Design review of a nanobody against a Flavobacteriaceae sorting domain protein

The target was the secretion system C-terminal sorting domain-containing protein from Flavobacteriaceae bacterium.

Target sequence: MKHFLVLLFFVVSITIQANSNSFFAFSMSTTNQQDRLEFSIFPNPLKDQRLFIQSAGDQEKHIEIYNVLGEKKYEIITTNESILLGELPSGIYIFKLEQNGMKGLKRLVIP

Starting nanobody, numbered sequentially rather than by an antibody scheme: QVQLQESGGGLVQPGGSLRLSCAASGTRISLIELGWYRQAPGKERELVASITFDGDTNYAESVEGRFTISRDNVKNTLYLQMNSLKPEDTAMYYCRDELFGSWGQGTQVTVSS

Here is the predicted structure of the unmutated complex.
């Protein structure tokens, strides 16, 4: 009697977990579409050599800057709110930020 | 300058398939965000599908499950695989570089019996 109740409860638990896994998989797919990094860079176009980065957190920022051809021209890992870009010639660049496992791109103009 | 050139449009019967291509030059497509848009006669241009630089995809509800956006970073080319085509899919199809704002010239897709 008691052993049959345990088996029946175990089977019901497996069925509930299978249904929860299907719901969980759907929820995970929706959540992944919302994991884009939101941030801003300023001033853009750059006025001085200093670019400010504003993001949602204070965590470590991995910054890479590419020219339009896709060549990496700058890379830094920092917790600072700004970076110095004095070595970059005038042009249009791709600014890439990674923070907390999220990534984002902005167009950067250096006059 | 980023330049985009579409190809692969044509006439196809309902239920058929087409694959559109968008060849890019002047940048690496792995470093930009790209989209397919369409414009039917008398309608506004609408987003059909997009792909982020990270490879995440998004689809309009009207095409989800039938269309697949993809890219080949070696060939520097964006694709739109269109399956189970309907007359409502008839439009001029454009690729767009969402980071720099460049458009292709478009390729016509016509779905009719």
């Amino acid at each position: 009697m008691k052993h049959f109740l345990v088996l029946l409860f175990f089977v019901v638990s497996i069925t509930i977990q299978a249904n929860s896994n299907s719901f969980f998989a759907f929820s995970m797919s929706t959540t992944n579409q919302q994991d884009r990094l939101e941030f801003s860079i300023f001033p853009n176009p750059l006025k001085d050599q200093r670019l400010f980065i504003q993001s949602a957190g204070d965590q470590e920022k991995h910054i890479e800057i590419y020219n339009v051809l896709g060549e990496k021209k700058y890379e830094i890992i920092t917790t600072n709110e700004s970076i110095l870009l004095g070595e970059l010639p005038s042009g249009i660049y791709i600014f890439k930020l990674e923070q907390n496992g999220m990534k984002g791109l902005k167009r950067l103009v250096i006059p | 300058q980023v330049q985009l050139q579409e190809s692969g449009g044509g006439l196809v019967q309902p239920g058929g398939s087409l694959r559109l291509s968008c060849a890019a030059s002047g940048t690496r497509i792995s470093l930009i965000e790209l989209g397919w848009y369409r414009q039917a006669p008398g309608k506004e241009r609408e987003l059909v599908a997009s792909i982020t630089f990270d490879g995440d995809t998004n689809y309009a509800e009207s095409v989800e499950g039938r269309f697949t956006i993809s890219r080949d970073n070696v060939k520097n080319t964006l694709y739109l695989q269109m399956n189970s085509l309907k007359p409502e899919d008839t439009a001029m199809y454009y690729c767009r570089d969402e980071l720099f704002g460049s458009w292709g010239q478009g390729t016509q897709v016509t779905v009719s019996s």

Nothing was measured experimentally; all structures and binding effects are computational predictions.

The first variant put L99E into CDR3 of the starting design, which served as the template, meaning the best design so far. The binder bearing L99E was predicted to underperform the template. L99 had rested against target I94, K106 and R107, whereas the variant could not be placed reliably on the target. Although lysine and arginine might seem to invite an acid, their side chains have long hydrocarbon stems, and with I94 these probably offered a surface better suited to leucine. L99 was kept.

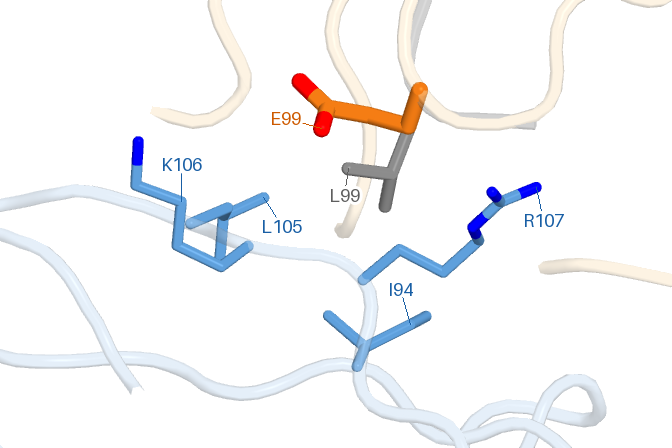
L99E is laid onto the earlier pose beside target I94, L105, K106 and R107, with the old side chain gray, the new one orange and target residues blue. Here and below, any dashes link polar atoms that lie close in one sampled model; the text counts only contacts that most of the models share.

The I32A change in CDR1 helped predicted binding. I32 had only grazed target I94 and L105, and alanine grazed L105 alone. The pose shifted, bringing binder D56 near the like charge of target D35. These contacts did not explain the gain, though a smaller side chain may have let the loop settle more comfortably. This variant became the template.

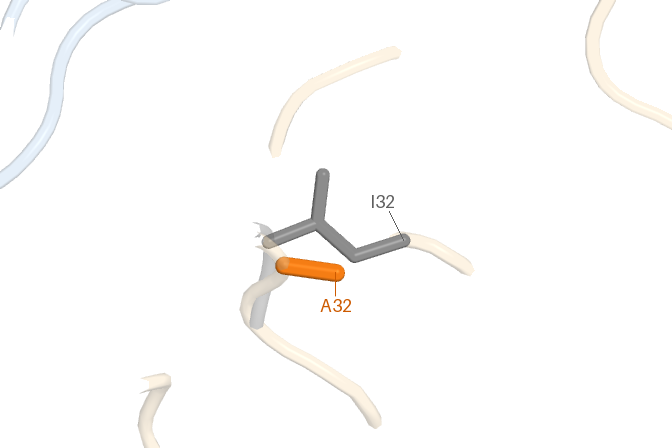
I32A is shown with the old binder laid onto the new pose and no target residue close enough to draw.

Predicted affinity after F100L in CDR3 stood above that of the template. The phenylalanine had lain against target V68, I92, I94 and R107, while leucine kept only V68. The binder moved again, and its D56 no longer sat near target D35. Relief of that repulsion, or an easier fit without the rigid ring, may have outweighed the lost contacts. F100L was carried forward with I32A.

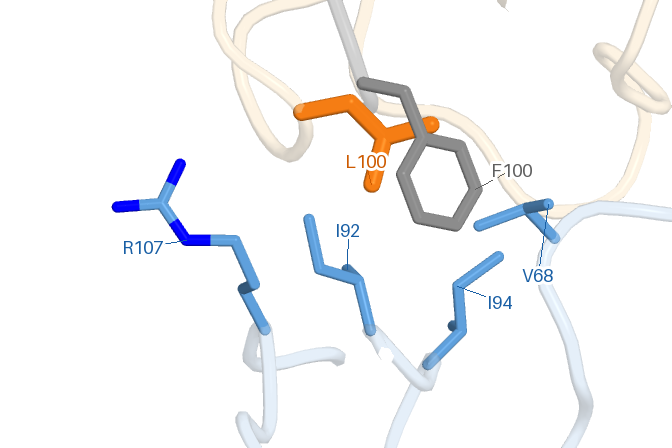
F100L is shown with target V68, I92, I94 and R107.

Once G26I and L31V were introduced in CDR1, the modelled interaction weakened greatly. Binder L31 had leaned on target Y66 and I94; valine met Y66 and G70 instead. Position 26 stayed peripheral, brushing target L69 but no longer V68. In the shifted pose, binder R28 gained a backbone hydrogen bond to target V68, but T27 lost its own bond there, and F53 and L99 lost some packing. Either the shorter reach of valine or the loss of glycine's flexibility could have been responsible. Neither edit was kept.

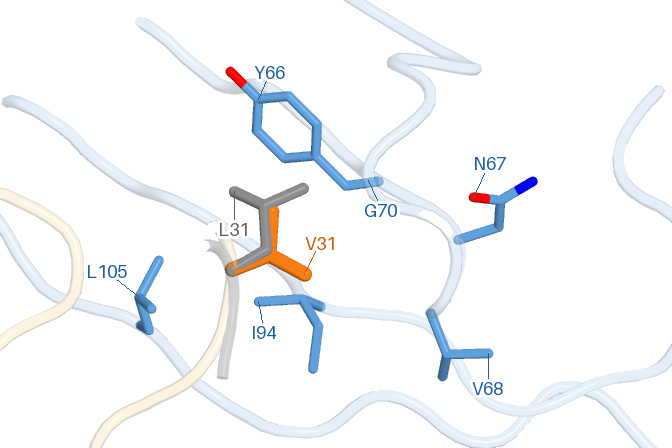
L31V is shown with target Y66, N67, V68, G70, I94 and L105.

The binder bearing L31M underperformed the template in the predictions. Methionine met target Y66 and I94 just as leucine had, but the pose moved. Binder R28 again bonded to the backbone of target V68, while binder L99 came away from target I94 and R107. The longer side chain may have preserved its own contacts at the expense of CDR3, and the template kept L31.

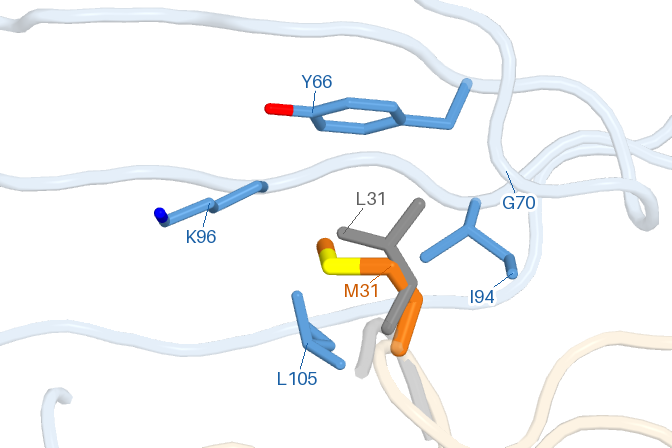
L31M is shown with target Y66, G70, I94, K96 and L105.

The paired change of A32S in CDR1 and D56S in CDR2 was neutral for predicted binding. S32 skimmed target L105 as alanine had, and S56 lightly touched target N32, where aspartate had lacked a steady partner. Both serines were marginal to the interface, which probably explained the tolerance. The template was unchanged.

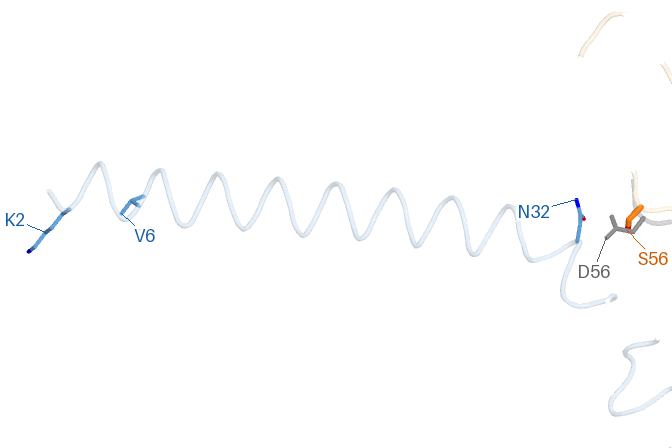
D56S is shown with target K2, V6 and N32.

Computed affinity after D54E in CDR2 stood level with that of the template. Aspartate had only just reached target K103, and the longer glutamate lay against it in a shifted pose. Closer contact between flexible, charged side chains apparently added little, and D54 stayed.

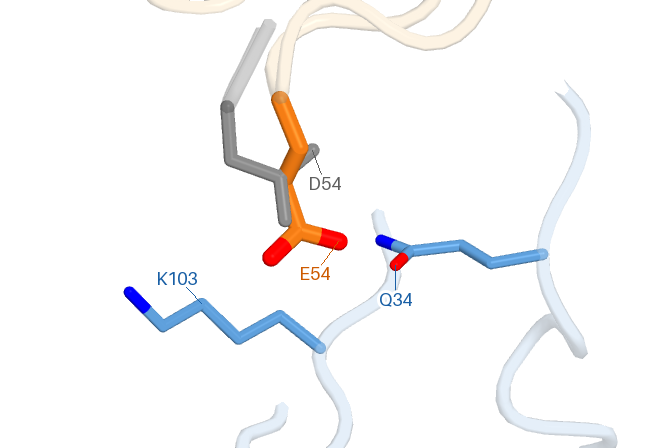
D54E is shown with target Q34 and K103.

Once A32L was introduced, the predicted interaction weakened. Leucine brushed target I94 as well as L105, much like the original isoleucine, and the pose shifted so that binder L100 met target R107. With alanine ahead of both larger residues and serine tolerated in a pair, position 32 seemed to need a small side chain. A32 was retained.

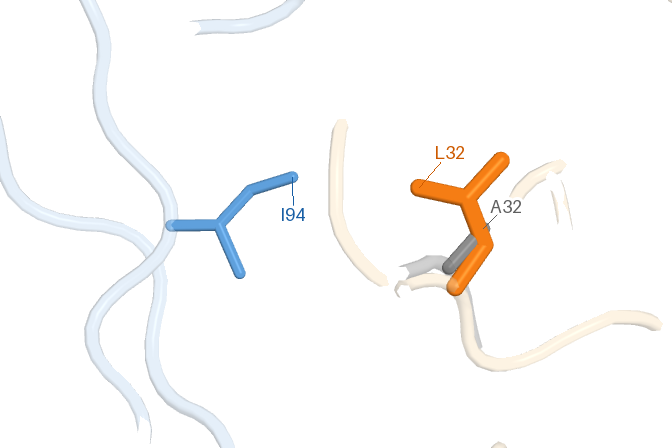
A32L is shown with target I94.

The binder bearing L99F was predicted to underperform the template by a wide margin. Leucine had fitted against target I94, L105, K106 and R107, and with phenylalanine no trustworthy pose emerged. Since glutamate had also lost ground here, the site probably depended on both leucine's nonpolar character and its shape. The edit was dropped.

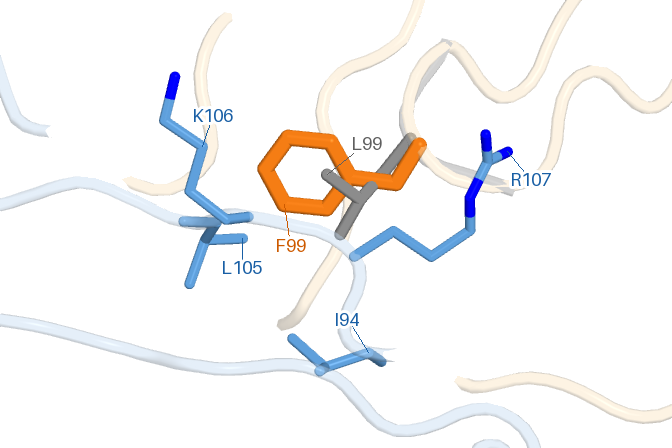
L99F is laid onto the earlier pose beside target I94, L105, K106 and R107.

The D54W change hurt predicted binding. In place of aspartate's faint contact with target K103, tryptophan spread across Q34, R36 and K103, and binder E33 gained a salt bridge to target R36. The richer contacts did not account for the loss, although removing an acid near basic residues and covering polar groups with a large ring may have carried a cost. The template kept D54.

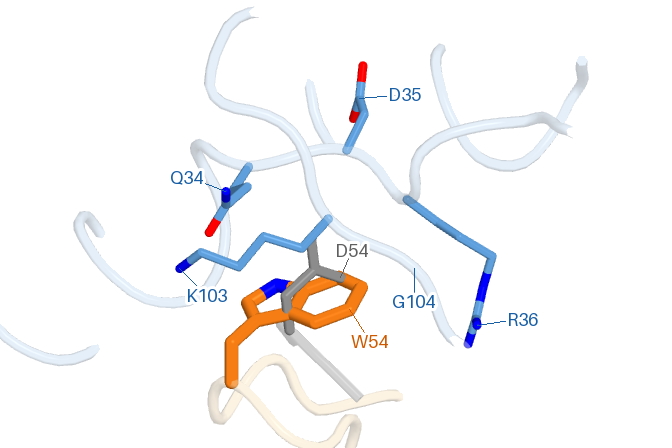
D54W is shown with target Q34, D35, R36, K103 and G104.

Predicted affinity after L100R and G101A in CDR3 stood far below that of the template. Arginine kept leucine's contact with target V68, hydrogen bonded to its backbone and reached I94. A101 grazed target R107, where glycine had made no lasting contact. As the pose shifted, however, binder L31 lost target I94 and binder F53 lost target K96. A charge on a nonpolar patch or a stiffer loop might have been the cause, but the edits were not tested separately. Both were discarded.

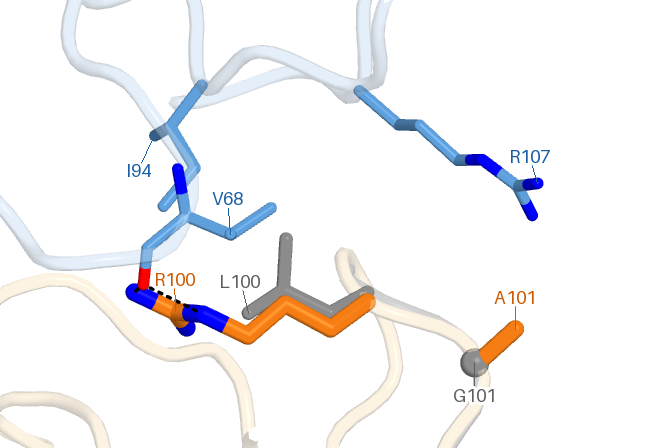
L100R and G101A are shown with target V68, I94 and R107, with the old binder laid onto the new pose.

Once E33W in CDR1 and F53I in CDR2 were introduced, the computed interaction weakened sharply. Binder F53 had covered target K96, K103, G104 and L105, and E33 had lightly touched L105. The variant had no dependable pose from which to read new contacts. Losing the flat ring at 53 and replacing an acid with a bulky ring at 33 were both plausible causes. Neither edit was adopted.

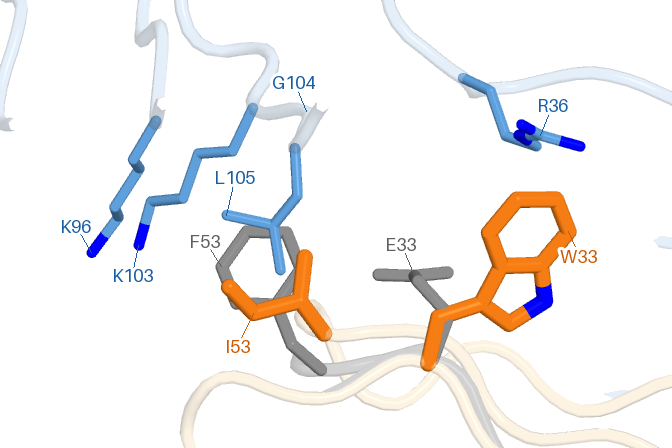
F53I and E33W are laid onto the earlier pose beside target R36, K96, K103, G104 and L105.

The binder bearing F53R fell far short of the template in the predictions. Its position on the target was also uncertain. Arginine would have brought a positive charge beside target K96 and K103 while removing the ring that lay over G104 and L105, so repulsion and lost packing may both have contributed. F53 stayed.

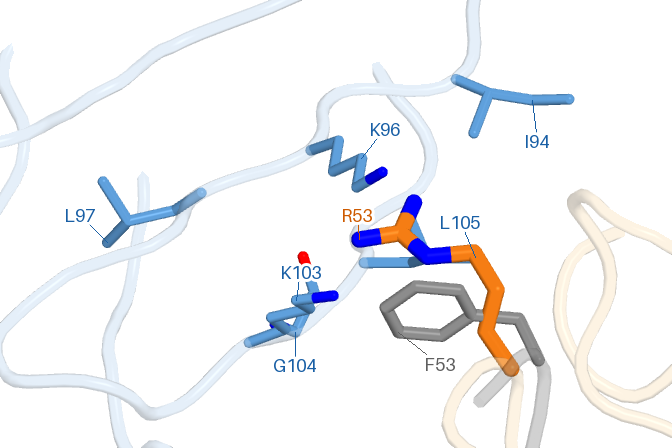
F53R is laid onto the earlier pose beside target I94, K96, L97, K103, G104 and L105.

The combined R28T and S30R change in CDR1 helped predicted binding. R28 had only skimmed the target loop of V68, L69 and G70, whereas T28 made a backbone-to-backbone hydrogen bond with V68 and rested on L69. S30 had lacked a steady contact, and R30 hydrogen bonded to the backbone of target G70. In the shifted pose, binder T27 also settled against V68. A closer fit along this loop probably explained the gain, though neither edit could be credited alone. The backbone bond from position 28 was evidently not sufficient, having also appeared in both variants that altered L31. The pair entered the template.

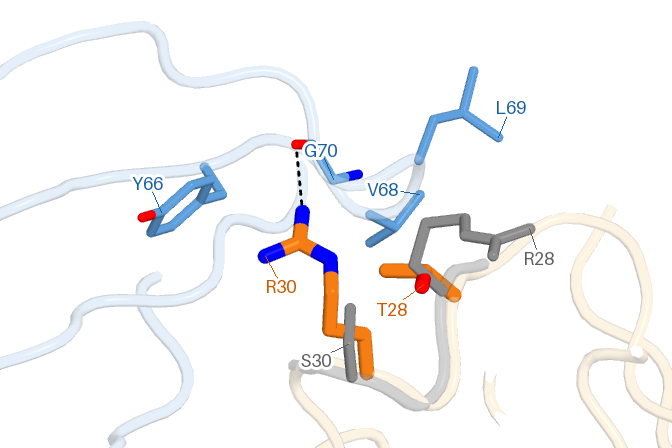
R28T and S30R are shown with target Y66, V68, L69 and G70.

Modelled affinity after F53L stood below that of the new template. Leucine held on to target K103 and L105 but lost K96 and G104, and a new salt bridge from binder D54 to target K103 did not compensate. Glycine leaves the face of a strand exposed, and a flat ring probably covered that spot better than a branched side chain could. F53 was kept.

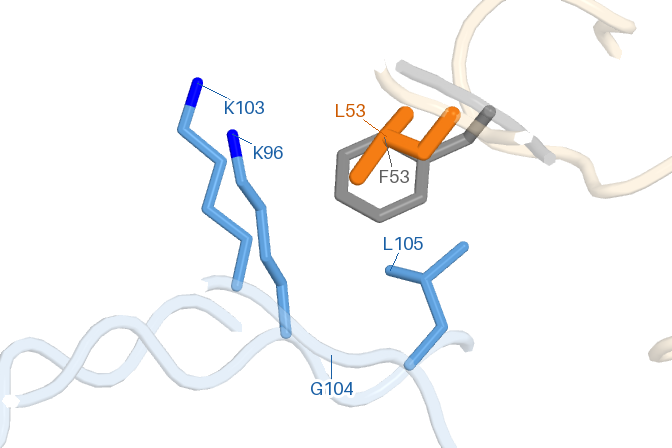
F53L is shown with target K96, K103, G104 and L105.

The E98D change in CDR3 was neutral for computed binding. Neither acid had a steady contact with the target. Elsewhere, binder D54 gained a salt bridge to target R36 and binder L100 reached target R107, with no evident benefit. The template retained E98.

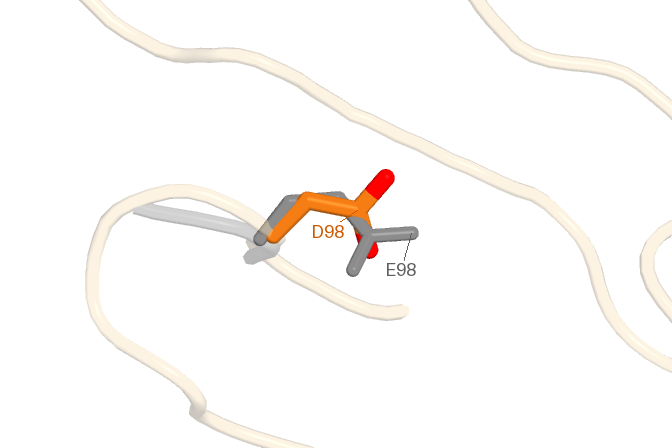
E98D is shown with no target residue near enough to draw.

Predicted affinity after D56S alone stood level with that of the template. Serine sat more closely against target N32 than aspartate had, but this contact seemed to matter little, in keeping with the earlier paired variant. The edit was not carried forward.

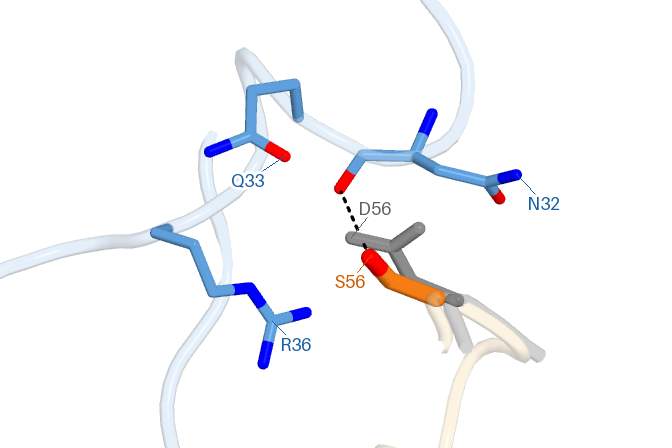
D56S is shown with target N32, Q33 and R36.

The best design overall carried R28T, S30R, I32A and F100L. It was predicted to bind far better than the starting nanobody, and its interface was modelled with confidence.

Final sequence: QVQLQESGGGLVQPGGSLRLSCAASGTTIRLAELGWYRQAPGKERELVASITFDGDTNYAESVEGRFTISRDNVKNTLYLQMNSLKPEDTAMYYCRDELLGSWGQGTQVTVSS

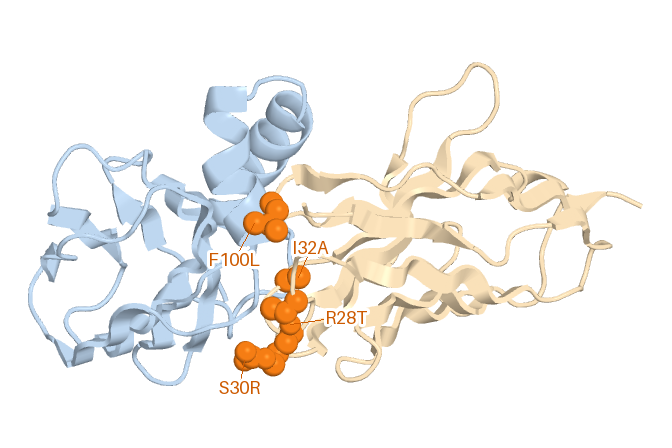
The final complex is shown with the target pale blue, the binder pale orange and the side chains that differ from the start as orange spheres.

For this target, the predictions favored closely fitted nonpolar side chains on its strands and hydrogen bonds to the backbone of its V68 to G70 loop. The strand contacts were best made by phenylalanine at binder position 53, over target K96, K103, G104 and L105; leucine at 99, against I94, L105, K106 and R107; and leucine at 31, against Y66 and I94. Binder T27, T28 and R30 supplied the hydrogen bonds, and leucine was preferred to phenylalanine at 100, beside target V68. A small residue was favored at binder position 32. Binder E33 formed a salt bridge with target R36, though its contribution was never isolated.

The predictions disfavored a charge in place of binder F53 or L99, an aromatic ring at 99, leucine at 53, methionine at 31, and bulk at 32 or 54. Modest edits at 54, 56 and 98 made little difference. Added contacts alone were a poor guide to predicted binding, especially when they came at the expense of the packing of binder L31, F53 or L99.